Our target is ribosome-binding factor A.

Target sequence: MAHSKRGYKRSTRVAQQLHEVIAMLLLSDVDDPRVQKVQVISVEVSPDLTNAKIFYVMLDQREADPKTQAGLERIEGYLKHEIGKQLDLRYMPHLTFIYDESVERGRHMDELLSNLDIPEEDV

Starting minibinder: QSFKERLKPLFEEVVKEIGDPDLAFPIINTAATYALFVGRKELVFRIVREFVEENKGKSREEIVEAIYELQKAQYKEIRRRR

Predicted complex (target, then binder):
């Protein structure tokens, strides 16, 4: 019953780490107007740590933009390289960029806020 | 009073004061992401309320630029911490 908790906690922790690194990289290194206004909403990592879904929106648009999607996909290699330098991951998960539809934003906001309401420690 | 329950009224307040539901999410996400990065969750309330007070009544385009400038300022602070 409780012996799966560490697995889920690891995927959540990896998701939080990826969120922080990717968001900072997009803010610091973006000179491409197609991805400059991208905001990462949440990251979901599969339980086996092989896949990461990166949910995003654009600050200046209300709908998906294929140019922004293509720009994100073009920089995936750069992002993986920088993630590998900053995080000690056994395997680099595949990154999938997903435009965050309005119905899903409430759910992803709830997840972000839950991460801020983190238990103190693993005691 | 979980932190999440404390933020529901804040989200509703931003929608009301800014007048554009599509902007409330980015505003709160910007503050929450920074608070998460620096490990200081109470900053969400201060950042959001200060942002709303400074930007209510502005056009959508002006508020979008203000969100972008807030993110840049937050990145500079995070980078200073390494």

Every structure and outcome here came from comparing computed predictions, and none was measured.

We began with Q71R in the binder's fourth helix, where glutamine rested against target L27. The substitution was predicted to weaken binding. Arginine hydrogen-bonded to the backbone of target Q36 and V38 and touched L59, but binder E65 lost its salt bridge to target K37. The longer, charged side chain may have disturbed its neighbors.

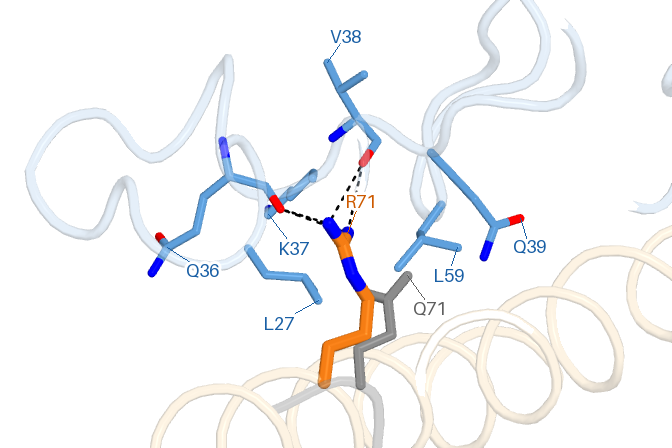
Q71R, with the old side chain in gray, the new one in orange, and target residues including L27, Q36, V38 and L59 in blue. Here and below, any dashes link polar atoms that lie close in one sampled model; the text follows the consensus of the predictions, so the two can differ.

The second trial, P21Y, replaced a proline in the binder's second helix that had no steady contact with the target. Predicted affinity was essentially unchanged. Tyrosine reached target L112 and hydrogen-bonded to the backbone of R107 and M109, so a design could gain contacts without ranking better.

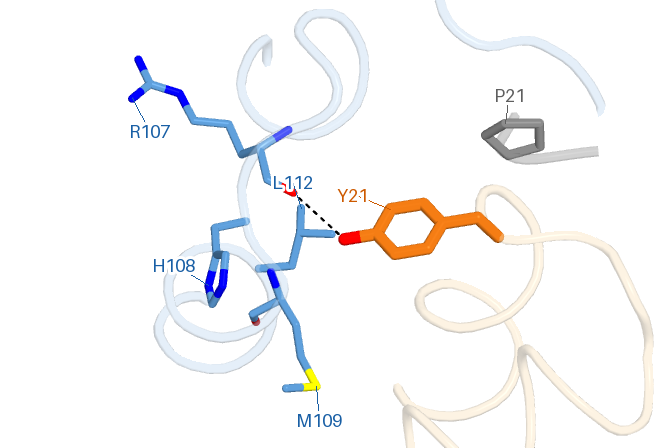
P21Y beside target R107, H108, M109 and L112.

Next came L36Y with F37Q, further along that helix. The leucine had touched target L116, and the phenylalanine target E20 and M24. The pair ranked worse. Tyrosine moved to target I118, while glutamine only grazed E20 and M24. Poorer hydrophobic contact was a plausible cause, though either substitution could have been responsible.

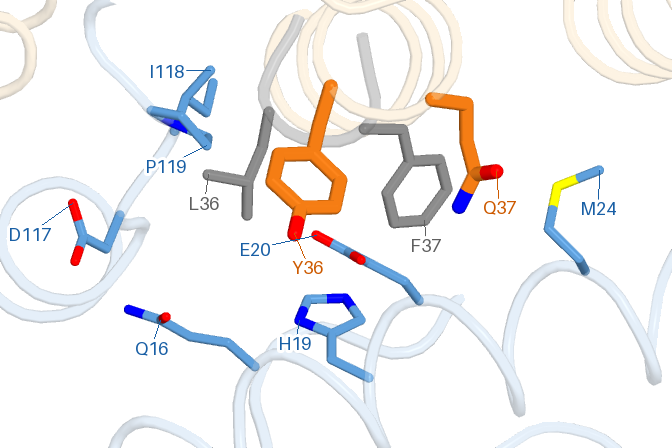
L36Y and F37Q near target residues including E20, M24 and I118.

In the binder's third helix, K41I replaced a lysine lying against target L116. It was expected neither to help nor to hurt. Isoleucine met target I118 instead, apparently trading one nonpolar contact for a comparable one.

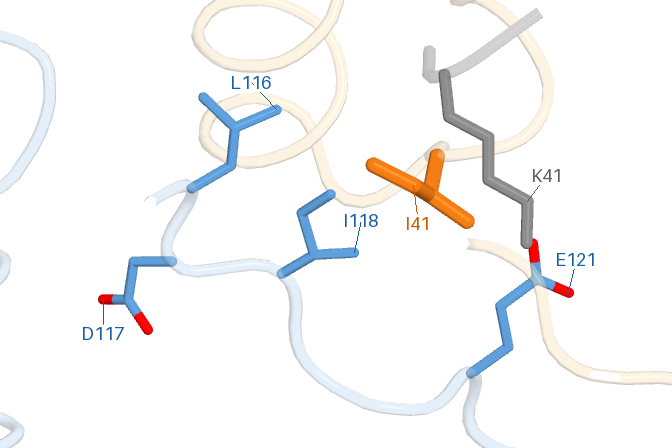
K41I with target L116, D117, I118 and E121.

The fifth trial was D22T, at a second-helix aspartate that formed a salt bridge with target R62. The design ranked about the same. Threonine hardly reached target R62 or E104, but binder K8 gained contact with target M109 and a salt bridge to D110, which may have compensated.

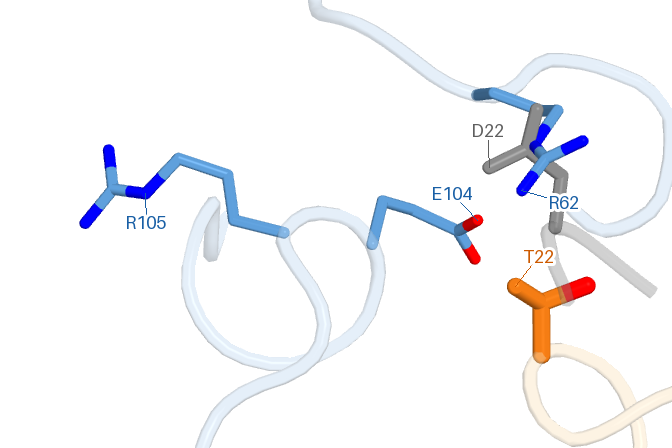
D22T near target R62, E104 and R105.

Still on the starting design, the sixth trial combined L7M and P26T. The leucine, in the first helix, touched target L113. The proline, in the second, touched target L59 and hydrogen-bonded through its backbone to target Q39. Together, the substitutions were predicted to boost binding, and this became the best design so far.

Both new residues kept the old contacts. Elsewhere, binder D22 gained a salt bridge to target R105, and binder T33 and F37 met target H19, with F37 leaving target M24. Removing a proline may have let the helix settle differently, but neither substitution was tested alone.

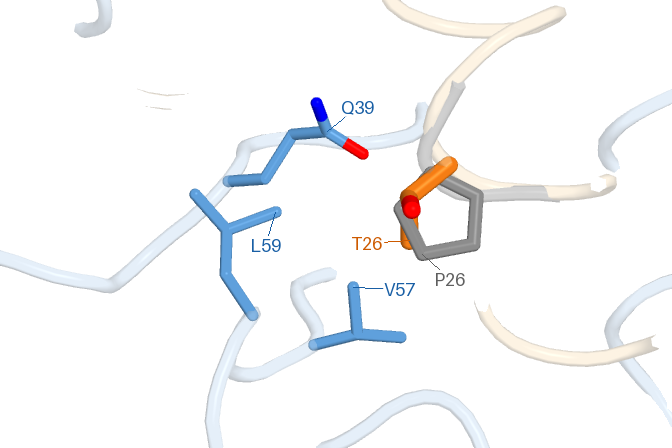
P26T beside target Q39, V57 and L59.

With that pair carried forward, T33F replaced the second-helix threonine now lying against target H19. Predicted affinity decreased. Phenylalanine touched target H19 and E20, but binder F37 lost H19, and binder N29 no longer nestled against target Q39. The ring probably took up room its neighbors needed.

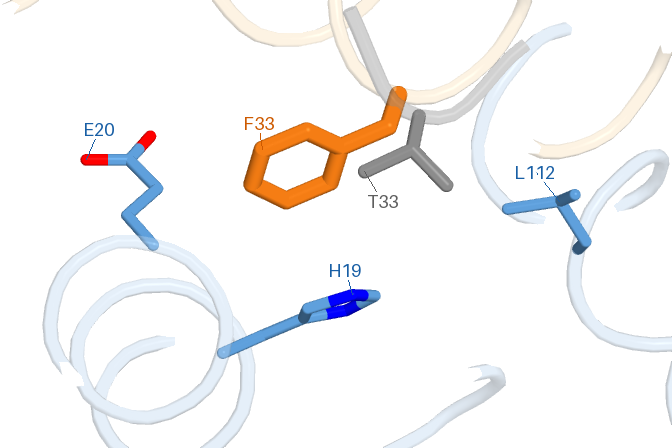
T33F with target H19, E20 and L112.

The eighth trial paired Y75W and I78T in the fourth helix. The tyrosine lay across target A23, M24 and L27, and the isoleucine just brushed target E20 and M24. This combination was expected to hurt binding. Tryptophan kept the tyrosine's partners, threonine made no steady contact, and a salt bridge from binder K41 to target D117 disappeared. Extra bulk at 75 or lost hydrophobicity at 78 could have contributed.

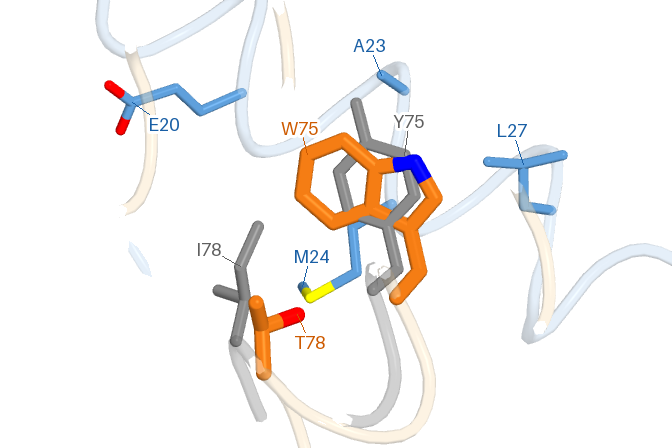
Y75W and I78T facing target E20, A23, M24 and L27.

Then V14A shortened a first-helix valine with no lasting target contact. Predicted binding stayed about level. Alanine had no steady partner either, as one might expect of a position away from the interface, and the substitution was not kept.

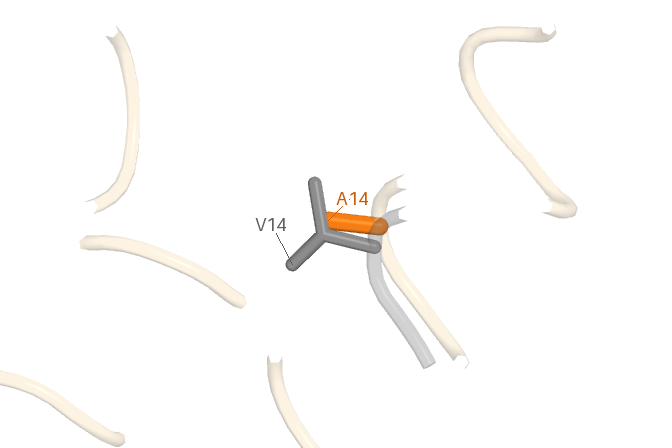
V14A, with no target residue close enough to be drawn.

The tenth trial, T30N, changed a second-helix threonine that hydrogen-bonded to target Q39. Predicted affinity increased, and T30N joined L7M and P26T in the best design so far. Asparagine itself scarcely touched Q39. Its binder neighbor N29, however, gained a hydrogen bond to the backbone of target I41 while sitting less snugly against Q39. Loosening one contact may have let that neighbor fit the target's strand better.

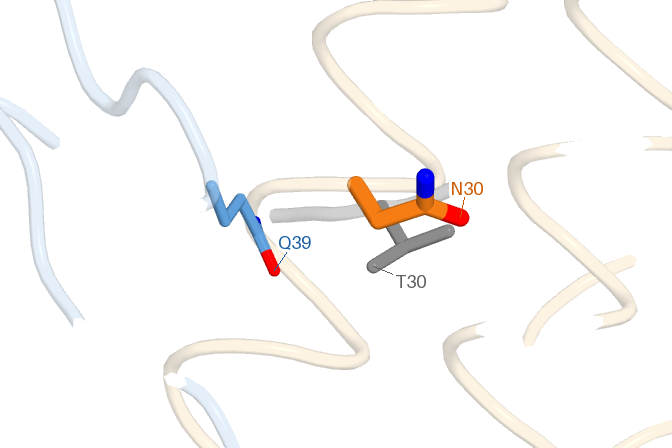
T30N beside target Q39.

On this new design came L36K, at a leucine tucked among target Q16, L112, N115 and L116. It was predicted to diminish binding. Lysine kept only L112 and L116, and the hydrogen bonds from binder T26 and N29 to target Q39 were lost, although binder N30 gained one. A charged side chain probably suited this leucine-lined patch poorly.

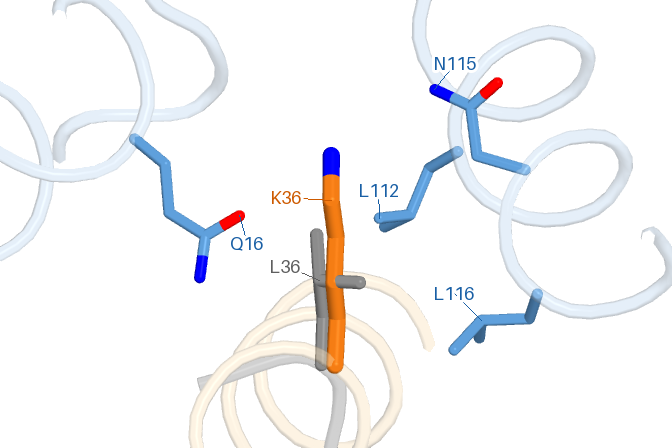
L36K among target Q16, L112, N115 and L116.

The twelfth trial combined A32M and K41I. The second-helix alanine touched target L112, while the lysine touched target L116 and formed a salt bridge with D117. The design ranked far worse. Methionine spread across target L112, L113 and L116, isoleucine made only glancing contact, and binder T26 and N29 lost their hydrogen bonds to target Q39. Crowding by methionine was a reasonable suspect. However, K41I had been neutral only in a design lacking the D117 bridge, so it could have mattered here.

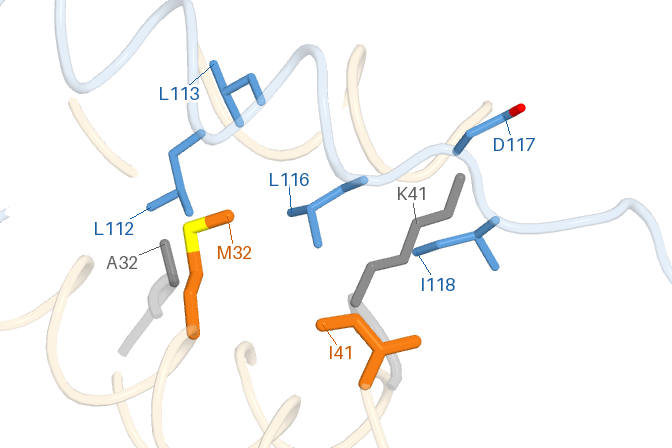
A32M and K41I near target residues including L112, L113, L116 and D117.

T33F then returned, now alongside N30, with the threonine still resting on target H19. This time predicted affinity decreased sharply. The ring again met target H19 and E20, while binder T26 and N29 lost their hydrogen bonds to target Q39, and N29 lost its close fit against target I41. Bulk here seemed to pry the helix from the target's strand.

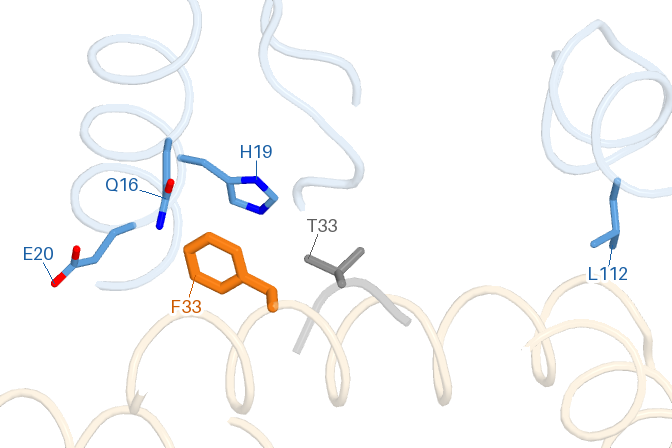
T33F with target Q16, H19, E20 and L112.

The fourteenth trial was Y68R, at a fourth-helix tyrosine that lay against target L27, Q36 and K37 and hydrogen-bonded to Q36. Binding was predicted to weaken. Arginine bonded to the backbone of target Q36 and touched K37 and L59, but gave up L27, and binder V64 lost target D60. The flat ring probably covered this surface better.

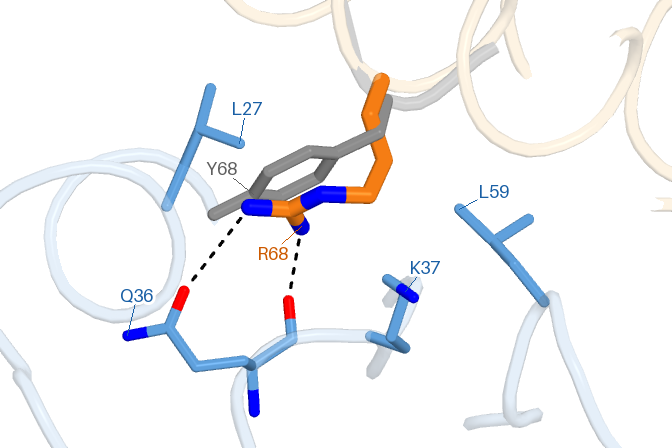
Y68R beside target L27, Q36, K37 and L59.

K4R and D22I came next. The first-helix lysine formed a salt bridge with target D110, and the aspartate bridged to target R62 and R105. The pair was predicted to diminish binding greatly. The binder shifted on the target, with arginine pairing with target E120 and isoleucine meeting target V103 and E104. Binder F3, M7 and F25 lost target L116, L113 and R105, respectively. Removing the negative charge between the target's arginines may have released an anchor, though neither substitution was isolated.

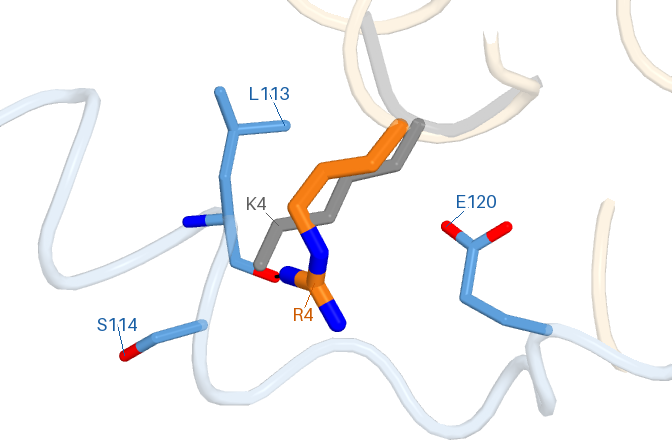
K4R near target L113, S114 and E120, with the old binder laid onto the new pose.

The sixteenth trial joined N29E to L36K. The asparagine hydrogen-bonded to target Q39 and the backbone of I41, and the leucine sat among target Q16, L112, N115 and L116. The result ranked far worse. Glutamate stayed against target I41 but lost those hydrogen bonds and paired with target R105, which binder D22 gave up. Lysine kept only target L112. Since L36K alone had cost less, N29E probably added harm, perhaps because glutamate lacks asparagine's hydrogen-bond donor and competed for R105.

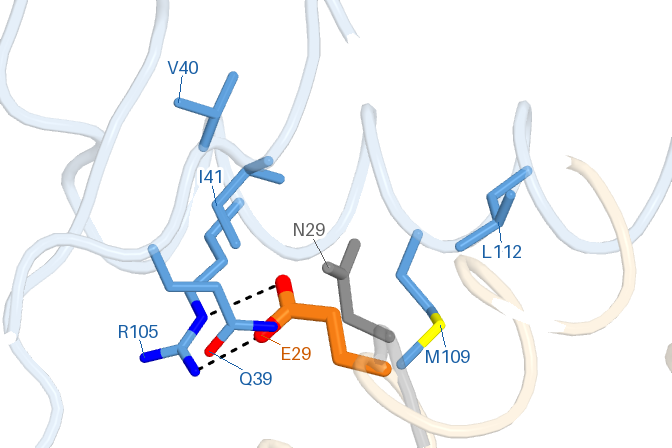
N29E among target residues including Q39, I41, R105 and M109.

Q71R was then tried on the best design so far, where the glutamine touched target L27 and hydrogen-bonded to Q39. Once again, it was expected to hurt. Arginine lay against both target residues but bonded to the backbone of V38 instead. The contacts did not clearly explain the loss, though both trials favored the shorter, neutral side chain.

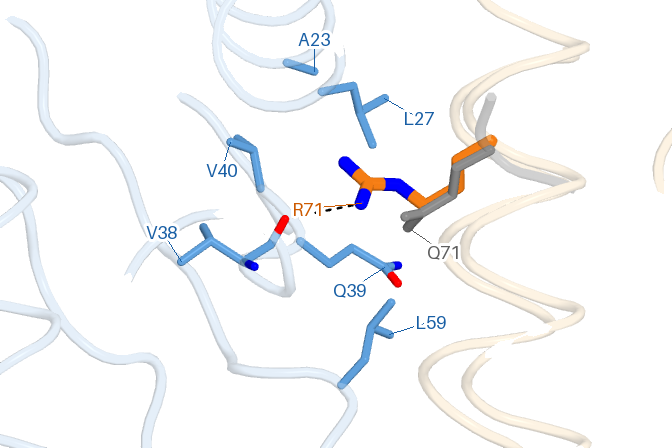
Q71R with target residues including L27, V38 and Q39.

The eighteenth trial combined D22I and T33F, replacing the aspartate paired with target R62 and R105 and the threonine against target H19. Predicted affinity decreased steeply. The binder changed position, with isoleucine against target V57 and R62 and phenylalanine against target H19 and E20. Binder T26 and N29 again lost their hydrogen bonds to target Q39. T33F alone had been very costly, so the share due to D22I remained unclear.

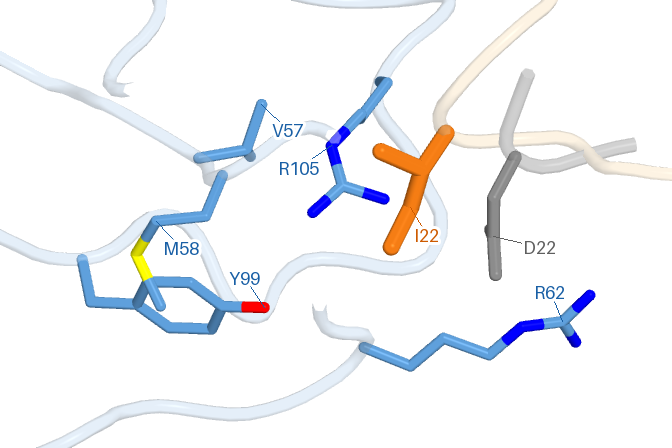
D22I near target residues including V57, R62 and R105.

In the nineteenth trial, D22I came with N29E. The aspartate had bridged to target R62 and R105, and the asparagine had bonded to target Q39 and I41. These substitutions were predicted to weaken binding severely. In a shifted pose, isoleucine touched target I41, V103 and L112, and glutamate hydrogen-bonded to target H19, while binder F3, M7 and F25 lost partners. The original polar contacts had probably helped hold the helix in register.

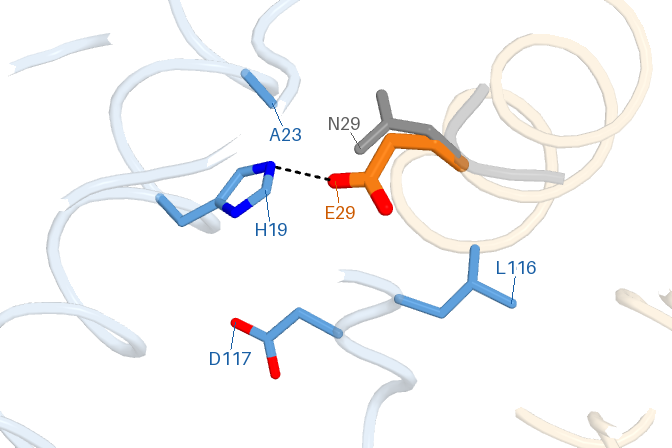
N29E near target H19, A23, L116 and D117, with the old binder laid onto the new pose.

That left the design carrying L7M, P26T and T30N as the overall best. It ranked far better than the start, and its interface was predicted with confidence.

Final minibinder: QSFKERMKPLFEEVVKEIGDPDLAFTIINNAATYALFVGRKELVFRIVREFVEENKGKSREEIVEAIYELQKAQYKEIRRRR

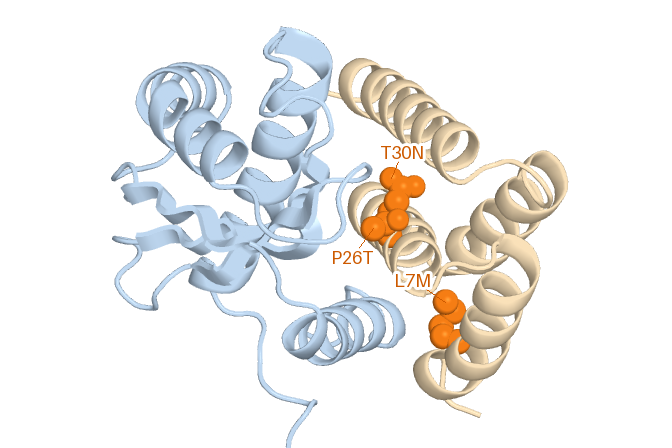
The final complex, with the target in pale blue, the binder in pale orange, and the side chains changed by L7M, P26T and T30N as orange spheres.

So what did this target want from a binder? At the center, the predictions favored a neutral amide at binder 29, bonding to target Q39 and the backbone of I41, with asparagine beside it at 30. Threonine at 26 and methionine at 7 were favored as a pair. Binder D22 sat between target R62 and R105, although threonine was tolerated there before the R105 bridge appeared.

Around that center, nonpolar binder residues F3, M7, F25, I28, A32 and L36 covered the target helix bearing M109, L112, L113 and L116. On the other flank, the predictions preferred binder Y68 and Q71 to arginine near target L27. They also argued against a large ring at binder 33, lysine at 36 and probably glutamate at 29. Isoleucine at 22, methionine at 32 and the substitutions at 37, 75 and 78 were disfavored only in combinations, so those warnings were less certain. Overall, the predictions favored keeping the second helix seated against the target's strand over adding contacts with larger side chains.